Fitting a Minibinder to a STAS/SEC14 Domain Protein

A phenylalanine, ringed by side chains from a loop and a helix of the starting binder, marks one end of a largely hydrophobic site. It belongs to the target, a STAS/SEC14 domain-containing protein from Hyphomicrobiales. The binder has 70 residues and three helices. Every structure and binding effect described here is computed, and none has been measured.

Target sequence: MTLGPNFDLSSWPIARYQMPAHVPDDMAQASIAEFDALLARNQRFVLVFHGPEMPKDSKHFMKLYRDWFKRTRATQQRLCAGGIRIEPDARRRTSFAVKALSLANKVFLPYPYRVVANDSDALTQARAWLKD

Starting binder: KIKKKIKKLLRKIIKYLEEFDDDDFPAAFFIYSFAVDYLEDLENGDDDVTEEKAEILEELVEAFEEDEKS

That phenylalanine is the target's Phe96. It begins a helical stretch running through Ala100, Leu103 and Ala104 to Val107 and Phe108, along which the binder lays its third helix. The binder's second helix reaches a neighbouring target helix bearing Met62, Arg66 and Phe69. Each trial mutates the incumbent, the best design so far, and is compared with it.

Trial 1, F20I+K53Y, scores below the starting design. The binder's loop residue Phe20 rests on the target's Phe96, whereas isoleucine finds no steady partner. In the third helix, tyrosine simply inherits lysine's contact with the target's Val107. The lost ring contact is a plausible cost, though the two mutations are not separated.

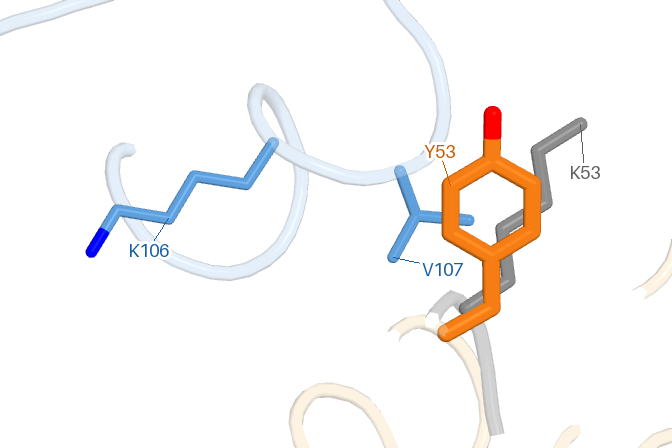
K53Y beside the target's Lys106 and Val107, with the old side chain gray, the new one orange and target residues blue. These views use one predicted model apiece and draw its polar contacts as dashes; the text counts only contacts that most of the models share.

With P26K+F30Y in trial 2, predicted affinity decreases sharply. Originally the binder's loop residue Pro26 touches the target's Met54, while Phe30, in the second helix, lies among the target's Met54, Met62, Tyr65, Arg66 and Phe69. The mutant cannot be placed reliably, so its contacts offer no explanation.

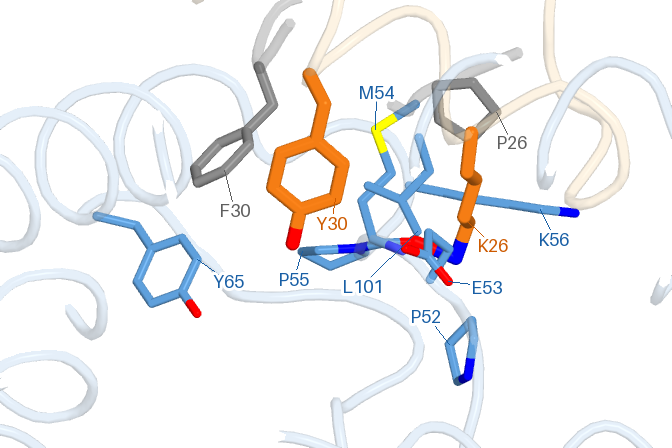
F30Y and P26K near the target's Met54, Lys56, Tyr65 and Leu101.

Trial 3 introduces F34Y+F64Y and ranks far lower. In the second helix, binder residue 34 keeps the target's Phe69 and Phe108 but loses Arg66. In the third, Tyr64 retains the target's Phe96 and adds Ala100. Neither new hydroxyl gains a hydrogen bond to the target, which may make them costly to bury.

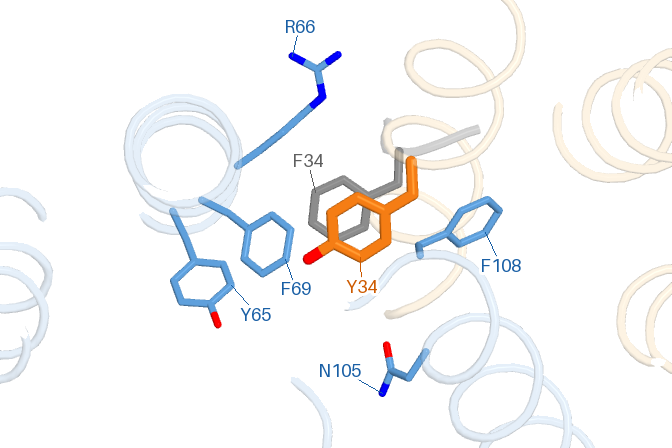
F34Y among the target's Arg66, Phe69 and Phe108.

The mutations of trial 4, P26I+S33F, make the modelled interaction much weaker. Isoleucine gives up proline's contact with the target's Met54, and the binder shifts, although Phe33 in its second helix still meets the target's Arg66 as serine does. Proline restricts the backbone, so replacing it may unsettle the loop leading into that helix.

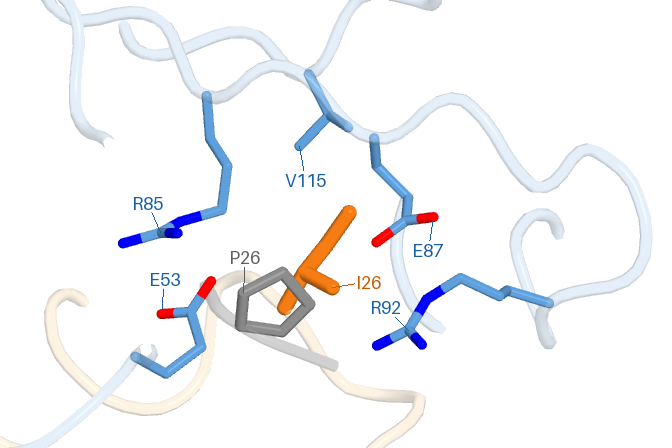
P26I near the target's Glu53, Arg85 and Arg92, with the old binder laid onto the new pose.

F34L+L60V, in trial 5, scores far below the incumbent. The binder's Leu34 touches the target's Phe69 and Phe108 but misses Arg66. In the third helix, Val60 keeps the target's Leu103 and Ala104 but loses Ala100. Both side chains shrink, probably loosening the fit.

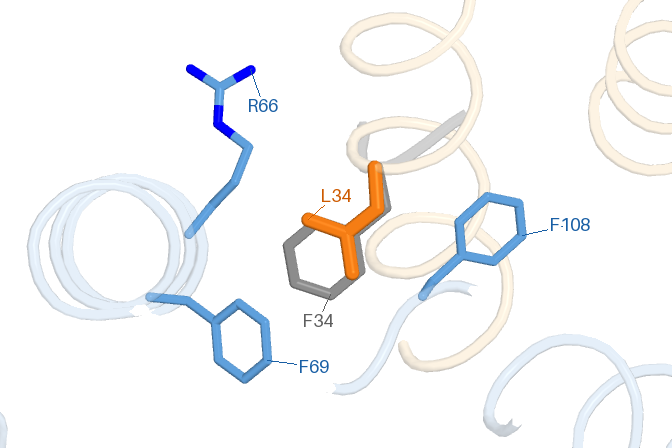
F34L with the target's Arg66, Phe69 and Phe108.

In trial 6, A27N+F34Y, predicted affinity decreases steeply. The binder's Ala27, early in the second helix, sits against the target's Leu101; asparagine adds hydrogen bonds to the target's Glu53 and Tyr113. However, the pose moves. The binder's Tyr34 trades the target's Arg66 for Leu109 and Pro110, and its Phe30 leaves Met54, Met62 and Phe69. The new bonds apparently cannot repay the lost packing.

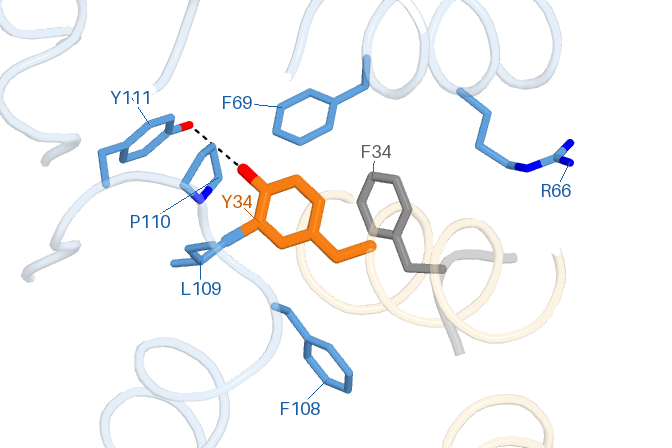
F34Y near the target's Phe69, Phe108, Leu109 and Pro110.

Trial 7 makes E59R+L60Y in the third helix, and the design ranks much lower. Binder residue 59 goes from touching the target's Leu103 to holding a positive charge near its Lys106. Tyr60 keeps leucine's partners, but the binder's Ile56 loses the target's Leu103. Repulsion and crowding could both contribute.

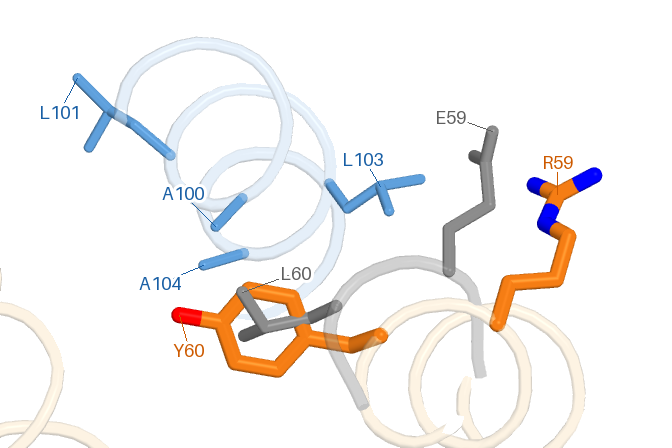
L60Y and E59R with the target's Ala100, Leu103 and Ala104.

For trial 8 the pair is F30Y+F34M, and the modelled interaction gets stronger. The binder's Tyr30 keeps the target's Met54 and Tyr65, exchanges its other partners for Leu101 and Asn105, and hydrogen-bonds to Asn105. Flexible Met34 preserves phenylalanine's contacts with the target's Arg66, Phe69 and Phe108. A hydroxyl with a partner plausibly suits this mostly nonpolar pocket. F30Y also appears in trial 2, so its companion mutation evidently matters. Both mutations enter the incumbent.

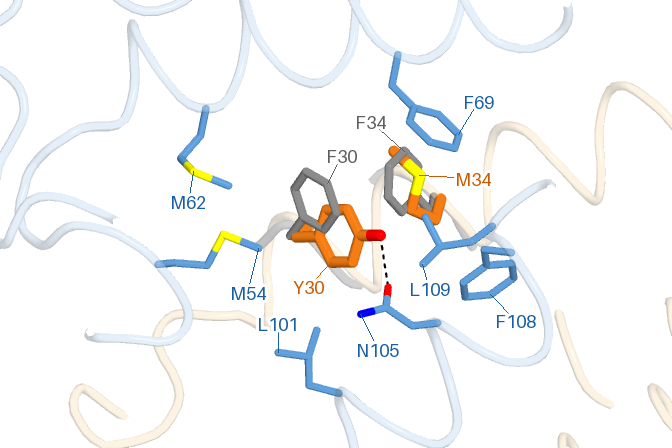
F30Y and F34M among the target's Met54, Phe69, Leu101, Asn105 and Phe108.

Trial 9, F64L+D67K, scores above the new incumbent. Both positions lie late in the binder's third helix and touch the target's Phe96 before and after, so the contacts do not explain the gain. Leucine may fit the ring more comfortably, or lysine may offer it more hydrocarbon than aspartate does. Both are carried forward.

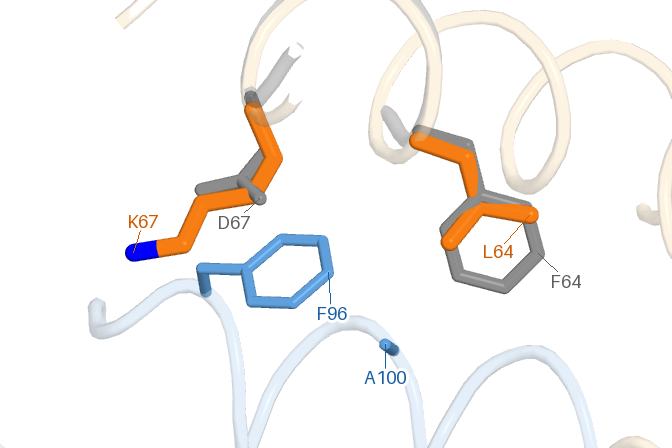
F64L and D67K beside the target's Phe96 and Ala100.

Predicted affinity for F25M+D37Q, trial 10, decreases. The binder's loop residue Phe25 covers the target's Phe96, Ala97 and Ala100, while methionine reaches only Phe96. In the second helix, Asp37 forms salt bridges with the target's Arg66 and Lys70; neutral glutamine merely touches Lys70. Either loss could account for the result.

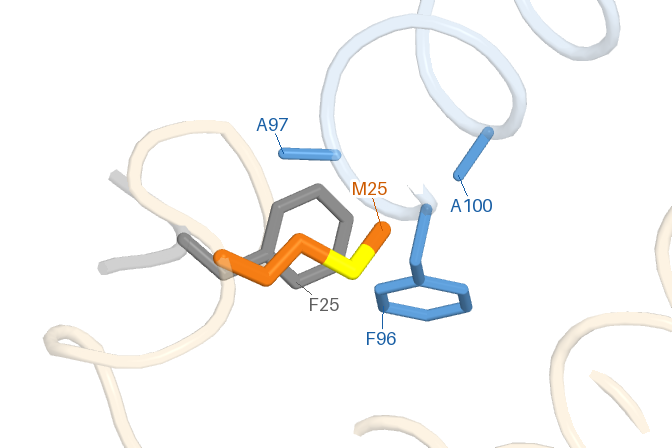
F25M with the target's Phe96, Ala97 and Ala100.

Trial 11 places A28M+S33F in the second helix and ranks about level with the incumbent. The binder's Met28 reaches the target's Phe96, which alanine does not, and its Phe33 adds the target's Met62 to the contact with Arg66. Meanwhile the binder's Phe25 loses its partners, so gains and losses may cancel. The incumbent stays, but S33F can be tolerated, which points toward P26I in trial 4.

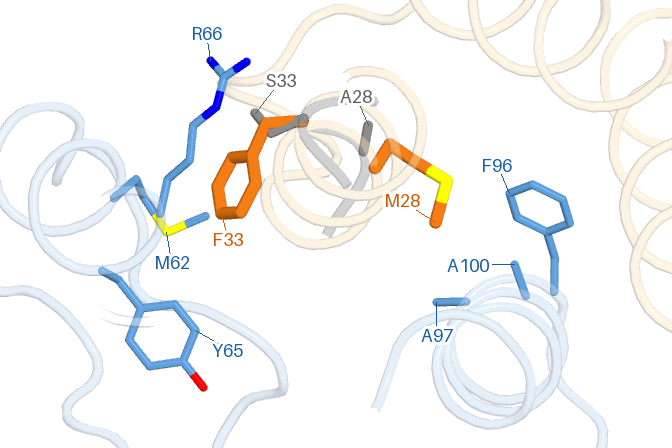
S33F and A28M with the target's Met62, Arg66 and Phe96.

Under L60F+A63K, in trial 12, the modelled interaction gets weaker. The binder's Phe60 loses the target's Ala104, perhaps because a rigid ring fits this surface less closely than leucine. A turn along the helix, Lys63 keeps alanine's contact with the target's Phe96 and adds Leu103 and Lys99, but the latter brings like charges together.

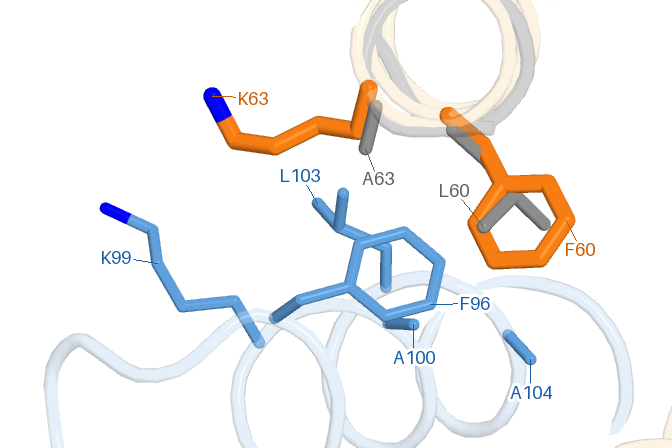
L60F and A63K near the target's Phe96, Lys99, Leu103 and Ala104.

Trial 13, M34L+K67M, scores well below the incumbent, a large drop. The binder's Met67 adds the target's Ala97 to Phe96, but its Leu34 again misses the target's Arg66. Both trials with leucine here fare badly, suggesting that a short, branched chain fits less well than methionine or phenylalanine.

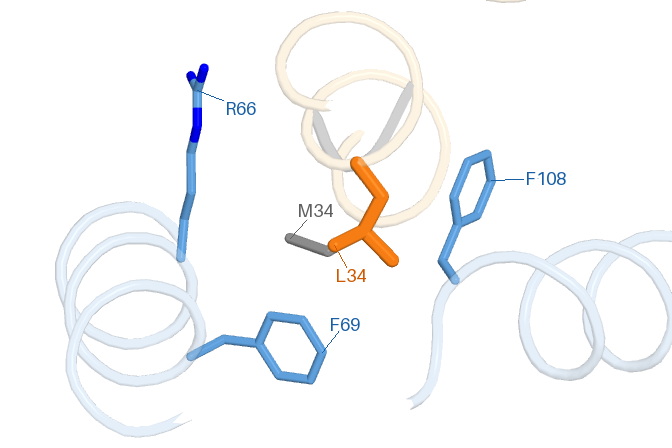
M34L with the target's Arg66, Phe69 and Phe108.

Y30F+L60M ranks lower in trial 14. Without its hydroxyl, binder residue 30 loses the hydrogen bond to the target's Asn105, along with the contact to Leu101. The binder's Met60 also lets go of the target's Ala100. The result is consistent with a useful hydrogen bond, but does not isolate it.

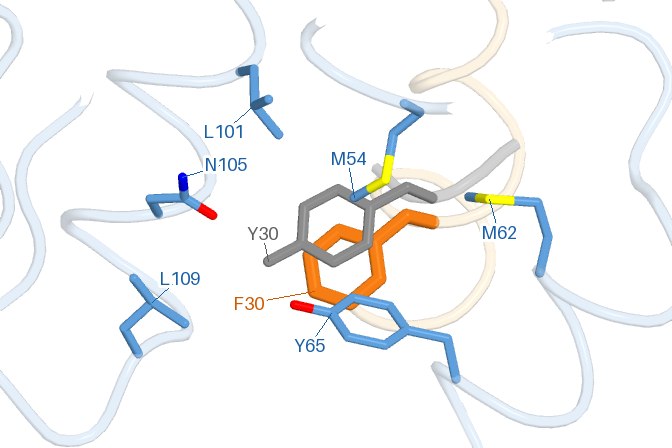
Y30F among the target's Met54, Tyr65, Leu101 and Asn105.

Trial 15 combines P26K+D37H, and predicted affinity decreases greatly. Binder residue 26 only grazes the target's Met54, whether proline or lysine. His37 forfeits aspartate's salt bridges to the target's Arg66 and Lys70, barely reaching the lysine. Lost charge pairing is one likely cost, and a loop deprived of proline may be another.

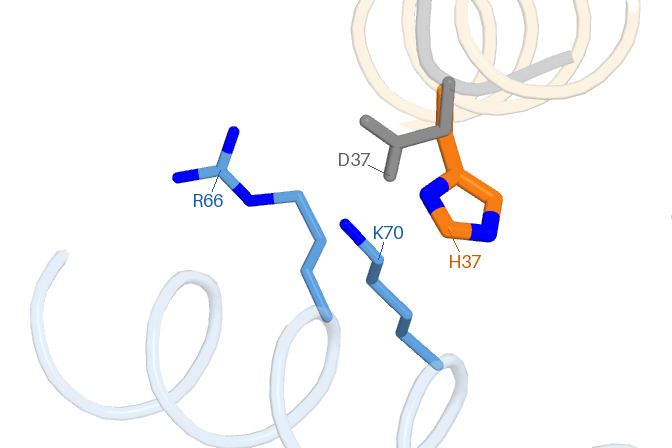
D37H facing the target's Arg66 and Lys70.

With Y38L+L57V, trial 16 scores below the incumbent. The binder's Tyr38, in the second helix, spans the target's Val107 and Phe108, while leucine touches only Phe108. In the third helix, Val57 keeps the target's Val107, but the binder's Lys53 loses it. Thinner coverage of that valine may be responsible.

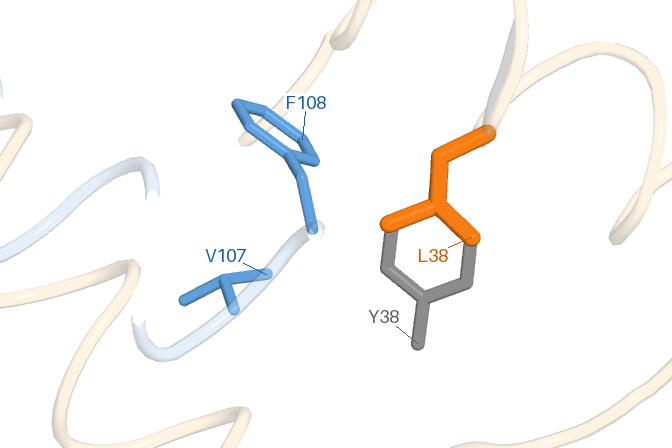
Y38L beside the target's Val107 and Phe108.

In trial 17, F25I+A63N, the modelled interaction gets weaker. Isoleucine holds none of the contacts that the binder's Phe25 makes with the target's Phe96, Ala97 and Ala100. The binder's Asn63 keeps the target's Phe96 and adds Lys99, without a hydrogen bond. As in trial 10, the ring seems hard to replace.

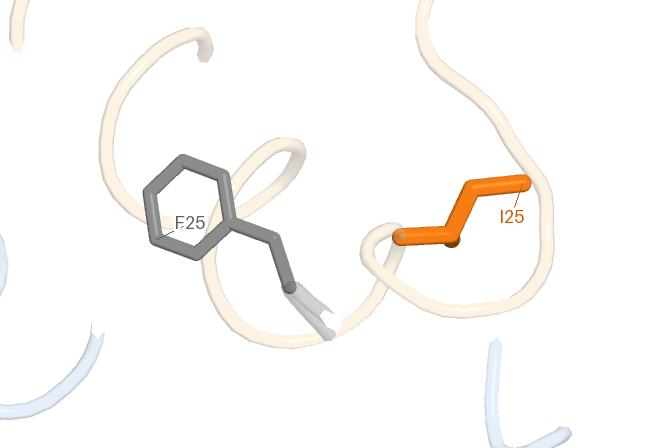
F25I, with the old binder laid onto the new pose and no target residue close enough to draw.

Trial 18, Y38R+D48S, leaves predicted affinity essentially unchanged, and the incumbent stands. The binder's Arg38 keeps the target's Phe108, loses Val107 and approaches the like charge of Arg73. In a binder loop, Ser48 abandons aspartate's salt bridge to that same arginine. The contacts do not explain this tolerance, and they caution against giving Val107 coverage too much weight in trial 16.

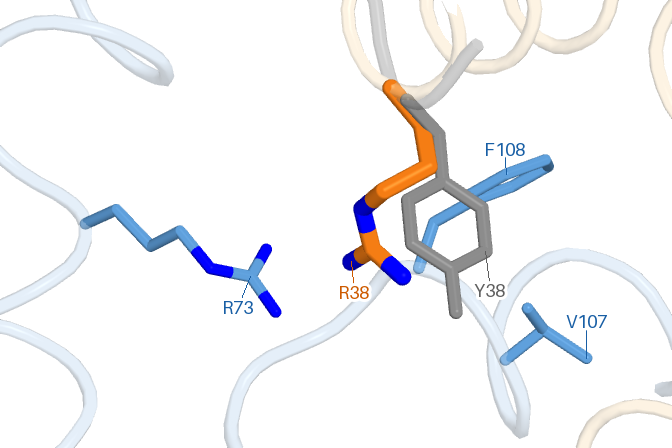
Y38R near the target's Arg73, Val107 and Phe108.

L10Y+A63E, in trial 19, ranks lower. Leu10 in the binder's first helix rests on the target's Phe108, whereas tyrosine only brushes Val107 and Phe108. The binder's Glu63 retains the target's Phe96 and gains a salt bridge to Lys99, but its Ile31 loses the target's Ala100. Disturbed packing may outweigh the new charge pair.

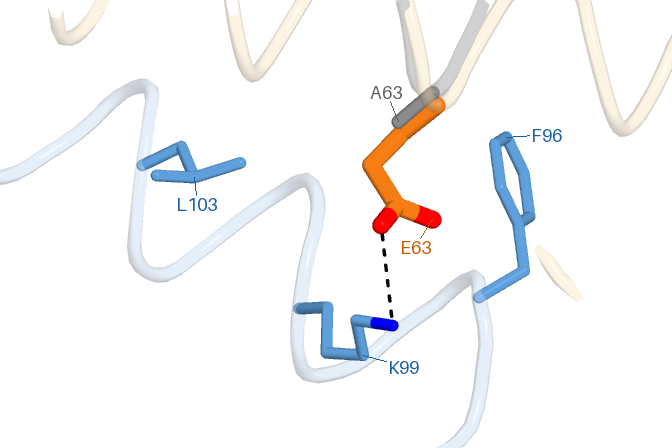
A63E with the target's Phe96, Lys99 and Leu103.

The best design overall comes from trial 9 and carries F30Y+F34M+F64L+D67K. It ranks far higher than the start, and its interface is predicted with confidence.

Final binder: KIKKKIKKLLRKIIKYLEEFDDDDFPAAFYIYSMAVDYLEDLENGDDDVTEEKAEILEELVEALEEKEKS

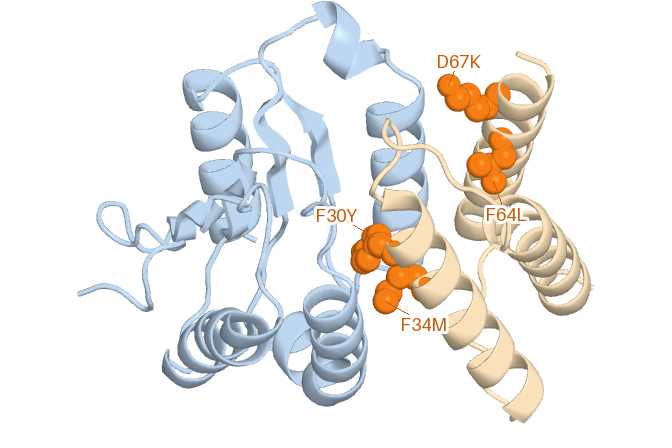
The final complex, with the target pale blue, the binder pale orange and the side chains that differ from the start as orange spheres.

For this target, the predictions favor close hydrophobic packing with a few well-placed polar groups. On the binder's second helix, they favor Tyr30 bonding to the target's Asn105, together with flexible Met34 across the target's Arg66, Phe69 and Phe108. An acidic residue at binder position 37 pairs with the target's Arg66 and Lys70, whereas the salt bridge to its Arg73 appears dispensable.

Around the target's Phe96, the favored binder has an aromatic ring at 25, a small alanine at 63, and Leu64 with Lys67. Leucine suits binder position 60, over the target's Ala100, Leu103 and Ala104, and position 10, against its Phe108. Binder position 33 has room for a ring.

The predictions discourage replacing the binder's Pro26, putting leucine or tyrosine at 34, removing the charge at 37, exchanging Leu60 for valine, methionine or an aromatic residue, and placing positive charges beside the target's Lys99 or Lys106. Because every trial changes two residues, these preferences remain inferences, firmest where several trials agree.